The site on LYR motif-containing protein 2 from Pyroglyphidae poses a problem of mixed chemistry: its largely helical surface sets aromatic and aliphatic side chains among glutamates, asparagines and basic residues. A binder, here an antibody Fv, has to cover the nonpolar parts while accommodating the charges beside them.

Target sequence: MSRRRLQDNTLSLFHFIRRQRTLSLYRQFFRLIQKIDNKQQRMEIRNWIREEFYNMKHITDKELIDMNLTRGNNALKELENFLRQSHAFKD

Starting design: VH: QVQLKESGPGLVAPSQSLSITCTVSGLSITHQIINWVRQPPGKGLEWLGMIILENMTAYNSTLKSRLSISKDNSKSQIFLKMNSLQTIDDARYYCVRLRLLTNYFDYWGQGTLVTVSA VL: QAVVTQESALTTSPGETVTLTCRSSTGAVTEEHYANWVQEKPDHLFTGLIGATSSRLPGVPARFSGSLIGDKAALTITGAQTEDEAIYFCALEQNFRSVFGGGTKLTVL

A model of the two together, with the target as the first chain:
């Protein structure tokens, strides 16, 4: 196997794994959003999170992608805390 | 291409209210985290507050009784209102975008100078 | 309310490595404080450098790096250049609330 073919396979595996982690994080945000009682607020937050993930798709640097996924997990916790303090969730 | 521009009154009498408008071009403000920050002459930066969506706000705890942040998505404008101004409120006032997932303060306005004259 | 403290001034020379620090009055700075670094140049020109402790913004030169050193956040400029002469602010965040430091004036001679 040529050096180029080995490098292509490694890069492909990297992007596959990060795509799976990104989808997992997106689903966690989506589940949080579904707990919100007000329909209009749910739609607005869903659209906001979708845009944030869209902007993240343009980042190709491996270290930056990993840092954004770590930040994303913490941002999920911060958003949940903010929504709970504002009494946004269904009883 | 994205630009934030603050506009305010320049000079304000003591005890009066301040209104500053941040006008955003090149980007829809509907899904942005916009912060207000000020810099008194010769001093560092002071965070005032932020707005996400229409009604998710947070304020600097020492100033929150005097602050109100709002926006009009159709005009691409974010508003800062501050009551009961005194000379300690002399500063250049900035609007700044923060990204949620990357945590960057990436777009800064040029700032607008506000002077409270005795 | 937390107080964020930075060196008031530092002097370096072209080609030298310099490190600016950012301390919190409430204790050690951790990655959960999401340290931000911002550069101010003359006529009130602000440019973001670092977010989330060590994430360089797109277009920021590689000589700028962010880290935690001991109980502080740090901005390191490896191979300082004359155009790096500026004021550098750090900010620490918790629950969407930010606190800025007083700024470090970096002189490059």
């Amino acid at each position: 196997m040529s050096r180029r073919r080995l490098q292509d396979n490694t890069l492909s595996l990297f992007h596959f794994i990060r795509r799976q982690r990104t989808l997992s994080l997106y689903r966690q945000f989506f589940r949080l959003i579904q707990k919100i009682d007000n329909k209009q607020q749910r739609m607005e937050i869903r659209n906001w999170i979708r845009e944030e993930f869209y902007n993240m798709k343009h980042i190709t640097d491996k270290e930056l992608i990993d840092m954004n996924l770590t930040r994303g997990n913490n941002a999920l916790k911060e958003l949940e805390n903010f929504l709970r303090q504002s009494h946004a969730f269904k009883d | 291409q994205v630009q934030l521009k603050e506009s305010g009154p320049g000079l304000v009498a003591p005890s009066q209210s301040l209104s500053i408008t941040c006008t955003v071009s090149g980007l829809s403000i509907t899904h942005q985290i916009i912060n207000w920050v000020r810099q008194p002459p010769g001093k560092g930066l002071e965070w005032l507050g932020m707005i996400i969506l229409e009604n998710m706000t947070a304020y600097n705890s020492t100033l929150k009784s005097r602050l109100s942040i709002s926006k009009d998505n159709s005009k691409s404008q974010i508003f800062l209102k501050m009551n009961s101004l005194q000379t300690i409120d002399d500063a250049r006032y900035y609007c700044v975008r923060l990204r949620l997932l990357t945590n960057y303060f990436d777009y800064w306005g040029q700032g607008t100078l506000v002077t409270v004259s005795a | 309310q937390a107080v964020v403290t930075q060196e008031s001034a530092l002097t370096t020379s072209p080609g030298e490595t310099v490190t600016l620090t950012c301390r919190s009055s409430t204790g050690a700075v951790t990655e959960e404080h999401y340290a931000n670094w911002v550069q101010e140049k003359p006529d009130h020109l602000f440019t973001g450098l670092i977010g989330a402790t060590s994430s360089r913004l797109p277009g920021v030169p590689a000589r700028f790096s962010g880290s935690l050193i001991g109980d502080k956040a740090a901005l390191t400029i490896t191979g300082a250049q004359t155009e790096d002469e500026a004021i550098y602010f750090c900010a620490l965040e918790q629950n969407f609330r930010s606190v800025f430091g007083g700024g470090t004036k970096l002189t490059v001679l």

All structures are predictions, and every statement about binding is inferred from them rather than measured. Residues are numbered sequentially along each chain, not by an antibody scheme. Binder residues are marked heavy or light, and each step is compared with the working design, the best so far.

## Step 1: heavy L100G

Heavy L100, in CDR-H3, lies against target W48, E52 and A75. With glycine there, predicted affinity is lower. No reliable pose emerges, and the likely cost is the lost nonpolar contact together with a looser backbone.

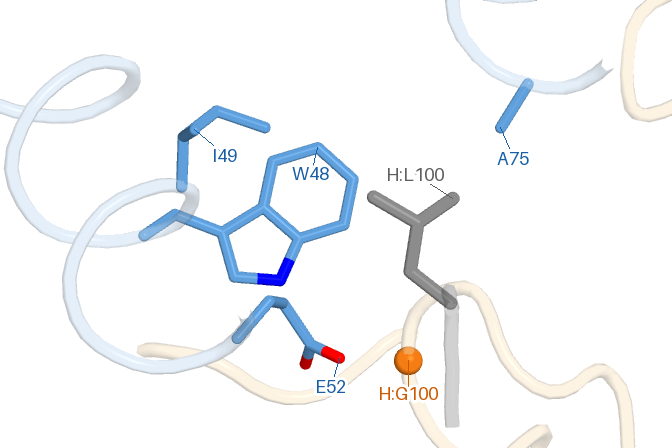
Heavy L100G with target W48, I49, E52 and A75; close-ups show the old side chain in gray, the new in orange and target residues in blue. Dashes in these pictures mark polar contacts in a single prediction; the text counts only contacts that most of the models share.

## Step 2: heavy R99N

Heavy R99, in CDR-H3, forms a salt bridge with target E52. The asparagine variant is expected to be a much weaker binder. Its placement is uncertain; losing the charge pair may contribute, or asparagine may suit this loop poorly.

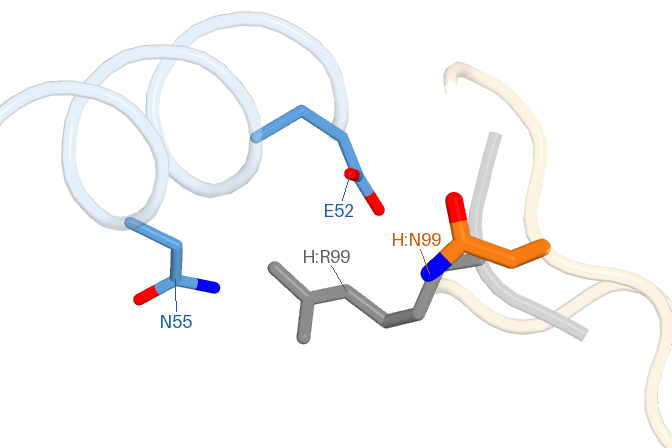
Heavy R99N with target E52 and N55.

## Step 3: heavy L100S

Serine replaces the leucine that meets target W48, E52 and A75. Predicted affinity is far lower, and the complex cannot be modelled confidently. Together with glycine, this suggests that a small side chain cannot fill the space beside target W48.

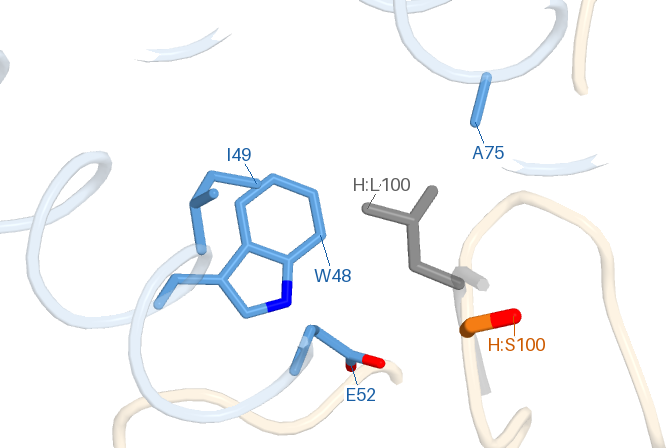
Heavy L100S, laid onto the earlier pose, with target W48, I49, E52 and A75.

## Step 4: heavy E54H

Heavy E54, in CDR-H2, only grazes target E44. Predicted affinity is essentially unchanged, and the starting design stays. Histidine packs and hydrogen-bonds with target E44, while heavy I52 takes over from heavy M50 against target F82. These contacts bring no evident benefit.

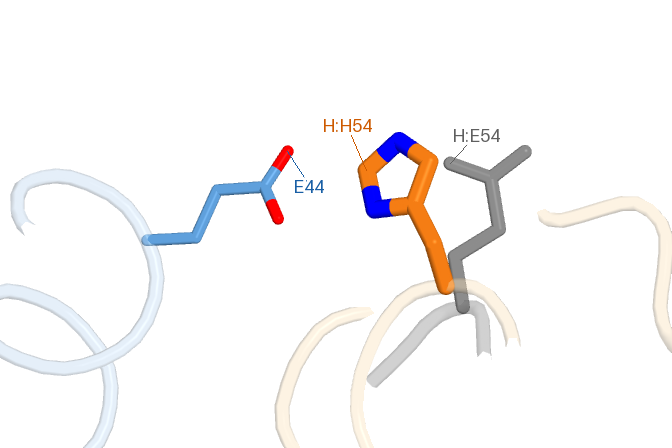
Heavy E54H with target E44.

## Step 5: heavy H31Y/R99I

Heavy H31, in CDR-H1, contacts target N47, W48 and E51, hydrogen-bonding to the last; heavy R99 pairs with target E52. The variant is expected to be a stronger binder and becomes the working design. Tyrosine keeps the packing and hydrogen-bonds to target N47 instead, while isoleucine hardly reaches target E52. Neither change can be credited alone, but the salt bridge is dispensable here, so charge loss may not explain step 2.

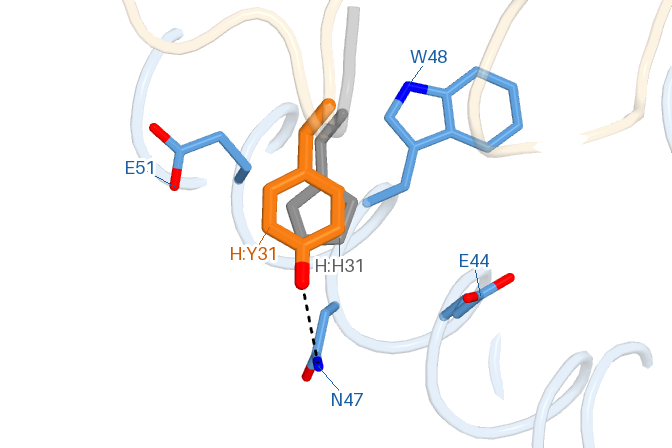
Heavy H31Y with target E44, N47, W48 and E51.

## Step 6: heavy N103D and light F96Y

Heavy N103, in CDR-H3, brushes target R71, and light F96, in CDR-L3, rests on target E78, L79 and F82. The pair scores far below the working design in predicted binding and yields no dependable pose. A hydroxyl may be unwelcome in that largely nonpolar patch, though the aspartate could equally be responsible.

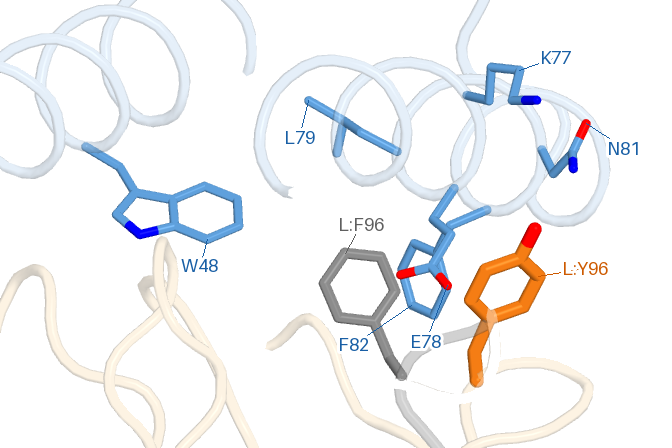
Light F96Y, laid onto the earlier pose, with target W48, K77, E78, L79, N81 and F82.

## Step 7: light E32L

Light E32, in CDR-L1, makes marginal contact with target N74 and K77. Predicted affinity holds level, and the change is not kept. Leucine settles against target N74, but this position appears too peripheral to matter much.

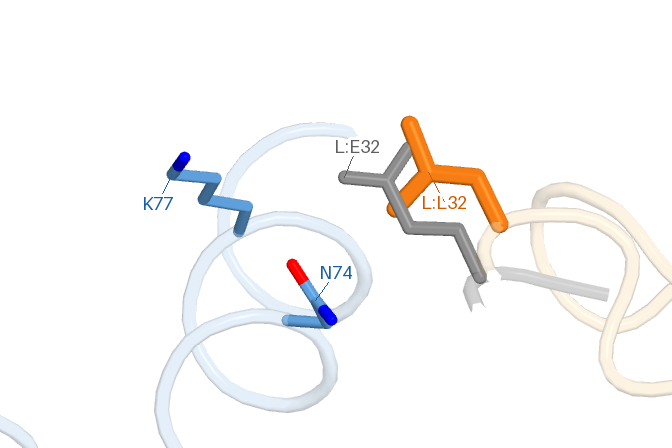
Light E32L with target N74 and K77.

## Step 8: heavy I52V/N103G

Heavy I52, in CDR-H2, sits against target W48, and heavy N103 skims target R71. The variant scores about level in predicted binding and is set aside. Both new residues keep those contacts, and heavy M56 shifts from target I45 to W48. The changes may each be neutral or may offset one another.

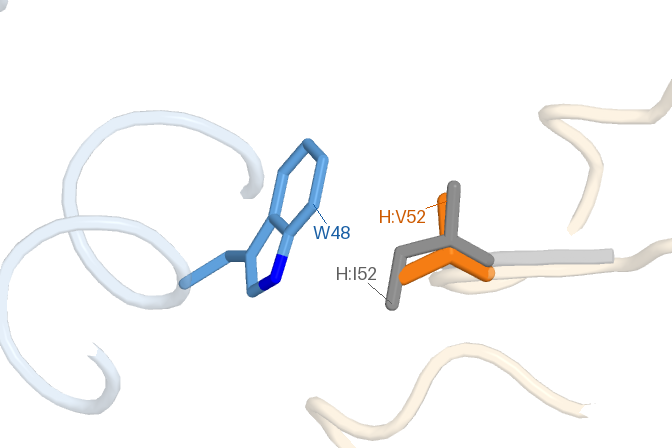
Heavy I52V with target W48.

## Step 9: light Y34W

Light Y34, in CDR-L1, lies along target R71, N74 and E78 and hydrogen-bonds to N74. Expected binding is about the same, so tyrosine stays. Tryptophan contacts target N74 and A75, and light N95 gains a hydrogen bond to target N81. The larger ring seems to trade one set of contacts for another.

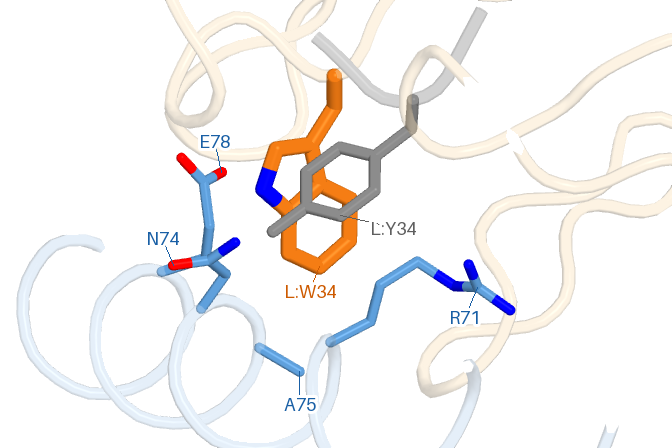
Light Y34W with target R71, N74, A75 and E78.

## Step 10: heavy L101N

Heavy L101, in CDR-H3, packs against target E52, F53 and M56, and its backbone hydrogen-bonds to E52. Predicted affinity is much lower with asparagine, and no pose is trustworthy. The two side chains are similar in size, so the likely problem is a polar amide facing phenylalanine and methionine.

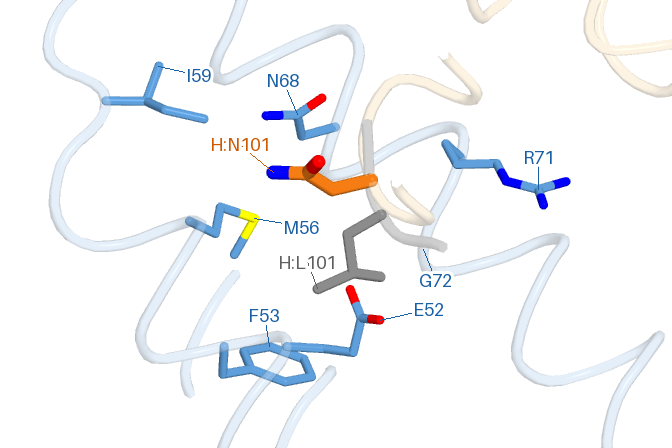
Heavy L101N, laid onto the earlier pose, with target E52, F53, M56, I59, N68, R71 and G72.

## Step 11: heavy Y31K/L100F

Heavy Y31 covers target N47, W48 and E51 and hydrogen-bonds to N47. Heavy L100 contacts target W48, E52 and A75, with backbone hydrogen bonds to E52 and R71. The variant is expected to be a weaker binder. Lysine forms a salt bridge with target E51 and phenylalanine also reaches target F29 and I49, but all those hydrogen bonds disappear. The ring may displace the loop, although the two effects cannot be separated.

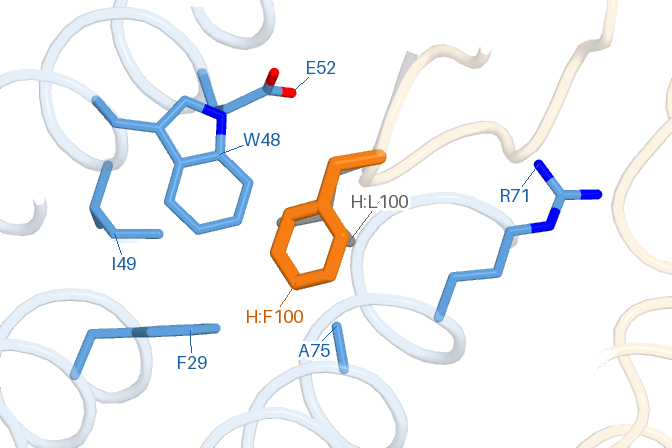
Heavy L100F with target F29, W48, I49, E52, R71 and A75.

## Step 12: heavy T57K and light S55D

Heavy T57, in CDR-H2, is at the edge of target F82; light S55, in CDR-L2, just reaches target L64 and M67. Predicted affinity is higher, and both changes are carried forward. Lysine remains marginal, while aspartate packs against both its neighbours. Heavy Y31 adds contact with target E44, and heavy Q32 hydrogen-bonds to target E51 and N55. The gain may reflect a reseated interface, with neither change isolated.

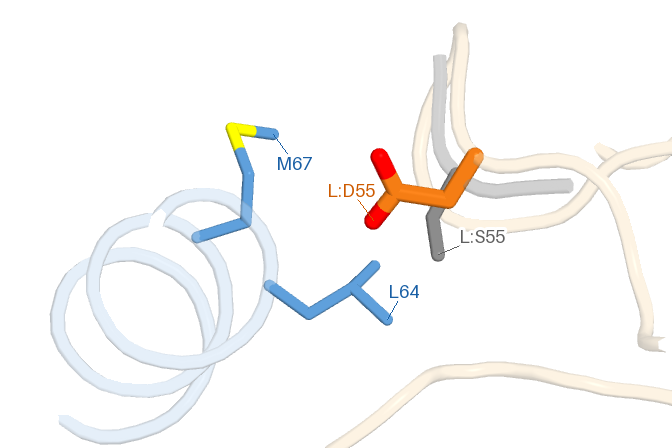
Light S55D with target L64 and M67.

## Step 13: heavy R97N and light D55F

Heavy R97, in CDR-H3, lightly contacts target N55, and light D55 rests on target L64 and M67. Predicted binding falls far below that of the working design. Phenylalanine keeps both contacts, while asparagine has no stable partner on the target. Heavy Y31 and Q32 lose hydrogen bonds to target N47 and E51, respectively. The arginine may support the heavy loops, but either change could be the cause.

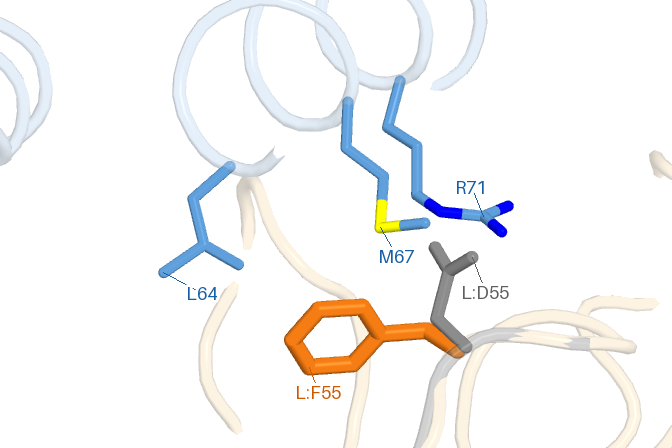
Light D55F with target L64, M67 and R71, the old binder laid onto the new pose.

## Step 14: heavy T102G

Heavy T102, in CDR-H3, has only faint contact with target I59 and N68. The glycine variant is expected to be a far weaker binder. Glycine grazes target R71 and the light chain gains salt bridges to target K77 and R71, but heavy Q32 loses both hydrogen bonds. Threonine probably matters by shaping the loop.

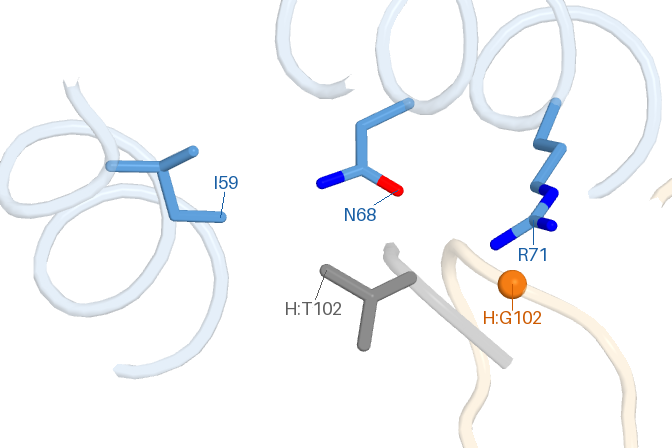
Heavy T102G with target I59, N68 and R71.

## Step 15: heavy Q32K

Heavy Q32, in CDR-H1, hydrogen-bonds to target E51 and N55. Lysine leaves predicted affinity much lower. It scarcely meets target E51 despite the opposite charge, and heavy L100 loses its backbone bond to target E52. The amide, able to both donate and accept hydrogen bonds, seems the better match.

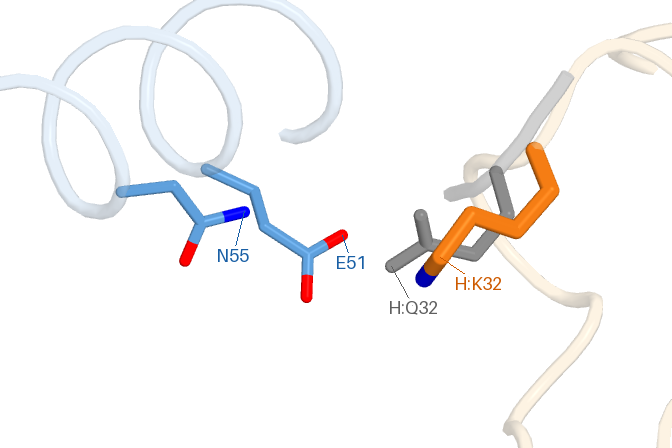
Heavy Q32K with target E51 and N55.

## Step 16: heavy I52V

Heavy I52, against target W48, is now shortened on its own. Predicted affinity is higher, and valine joins the working design. It keeps the tryptophan contact, while heavy M56 moves from target I45 to L79 and heavy L101 reaches target F29. The smaller residue may let its neighbours settle. Step 8 could differ through heavy N103G or its earlier background.

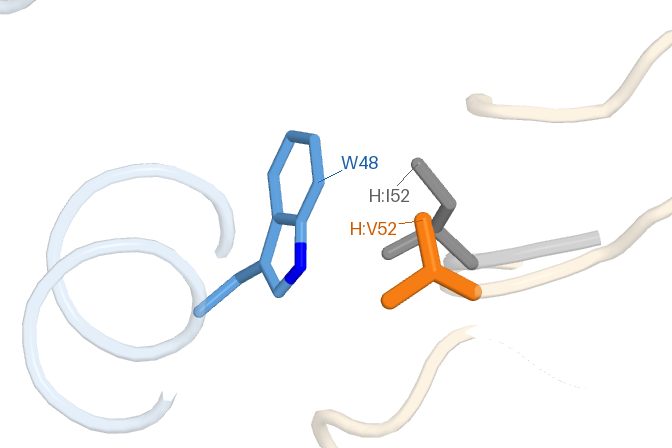
Heavy I52V with target W48.

## Step 17: light Y34F

Light Y34 now packs against target R71 and N74, still hydrogen-bonding to N74. Without its hydroxyl, the design is expected to be a stronger binder, and the change is kept. Phenylalanine retains the packing and adds target T70, although heavy N103 loses a hydrogen bond to target R71. Since tryptophan gave no gain, the fit of the smaller ring probably matters more than polarity alone.

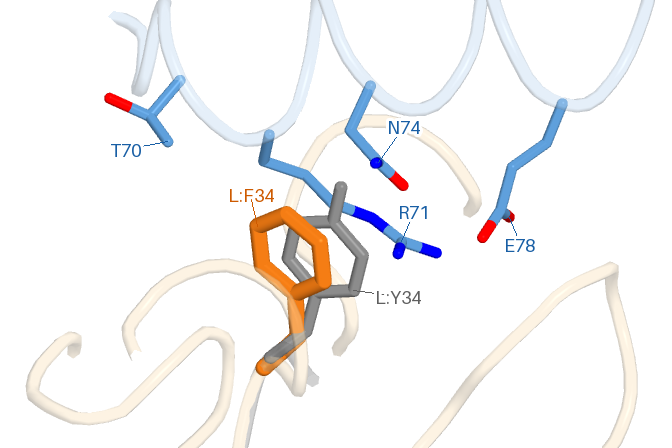
Light Y34F with target T70, R71, N74 and E78.

## Step 18: light P58L/F96R

Light P58, in CDR-L2, touches target E63, and light F96 sits among target W48, E78, L79 and F82. The pair scores far below the working design in predicted binding. Leucine contacts target I59 and T60 instead, while arginine keeps only slight contact with target E78. Losing the aromatic packing is a plausible cause, though replacing proline may also contribute.

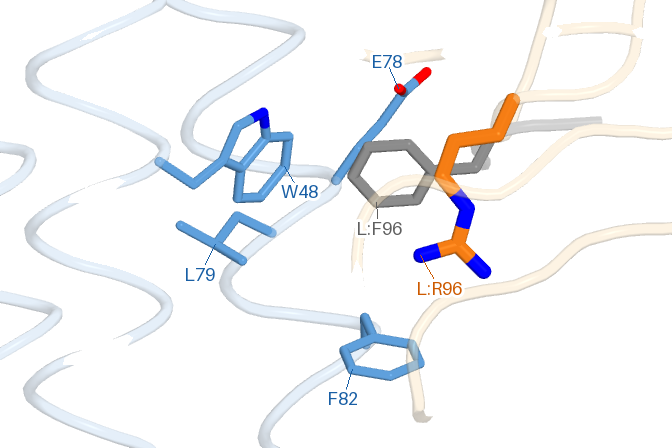
Light F96R with target W48, E78, L79 and F82.

## The final design and what the target favors

The best design is that of step 17, carrying heavy H31Y/I52V/T57K/R99I and light Y34F/S55D. Its predicted affinity is far higher than at the start, and its interface is modelled with confidence.

Final design: VH: QVQLKESGPGLVAPSQSLSITCTVSGLSITYQIINWVRQPPGKGLEWLGMIVLENMKAYNSTLKSRLSISKDNSKSQIFLKMNSLQTIDDARYYCVRLILLTNYFDYWGQGTLVTVSA VL: QAVVTQESALTTSPGETVTLTCRSSTGAVTEEHFANWVQEKPDHLFTGLIGATSDRLPGVPARFSGSLIGDKAALTITGAQTEDEAIYFCALEQNFRSVFGGGTKLTVL

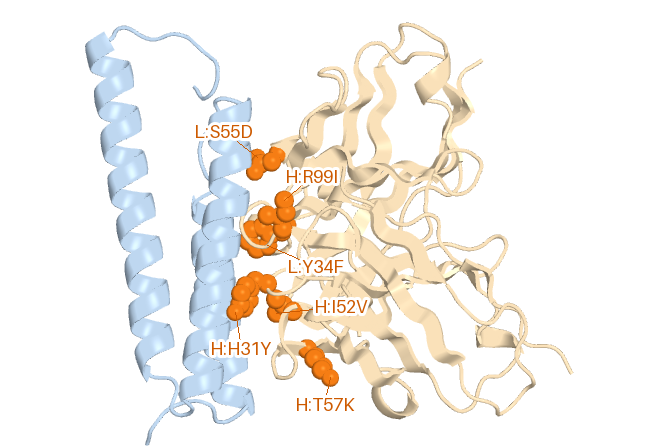
The final complex, with the target pale blue, the binder pale orange and side chains that differ from the start as orange spheres.

The predictions favor nonpolar cover around target W48, F53, M56, L79 and F82. This comes chiefly from leucines at heavy 100 and 101, valine at heavy 52, methionine at heavy 56 and phenylalanine at light 96, the last varied only alongside other changes.

At the polar margin, they favor glutamine at heavy 32 for target E51 and N55, and phenylalanine at light 34 along target T70, R71 and N74. Tyrosine at heavy 31 and aspartate at light 55 also make contacts, but each arrived as half of a favorable pair.

The models argue against small residues at heavy 100, a polar one at heavy 101 and glycine at heavy 102. They also discourage adding positive charge simply because a target glutamate is near: every variant that did so at heavy 31, heavy 32 or light 96 has lower predicted affinity.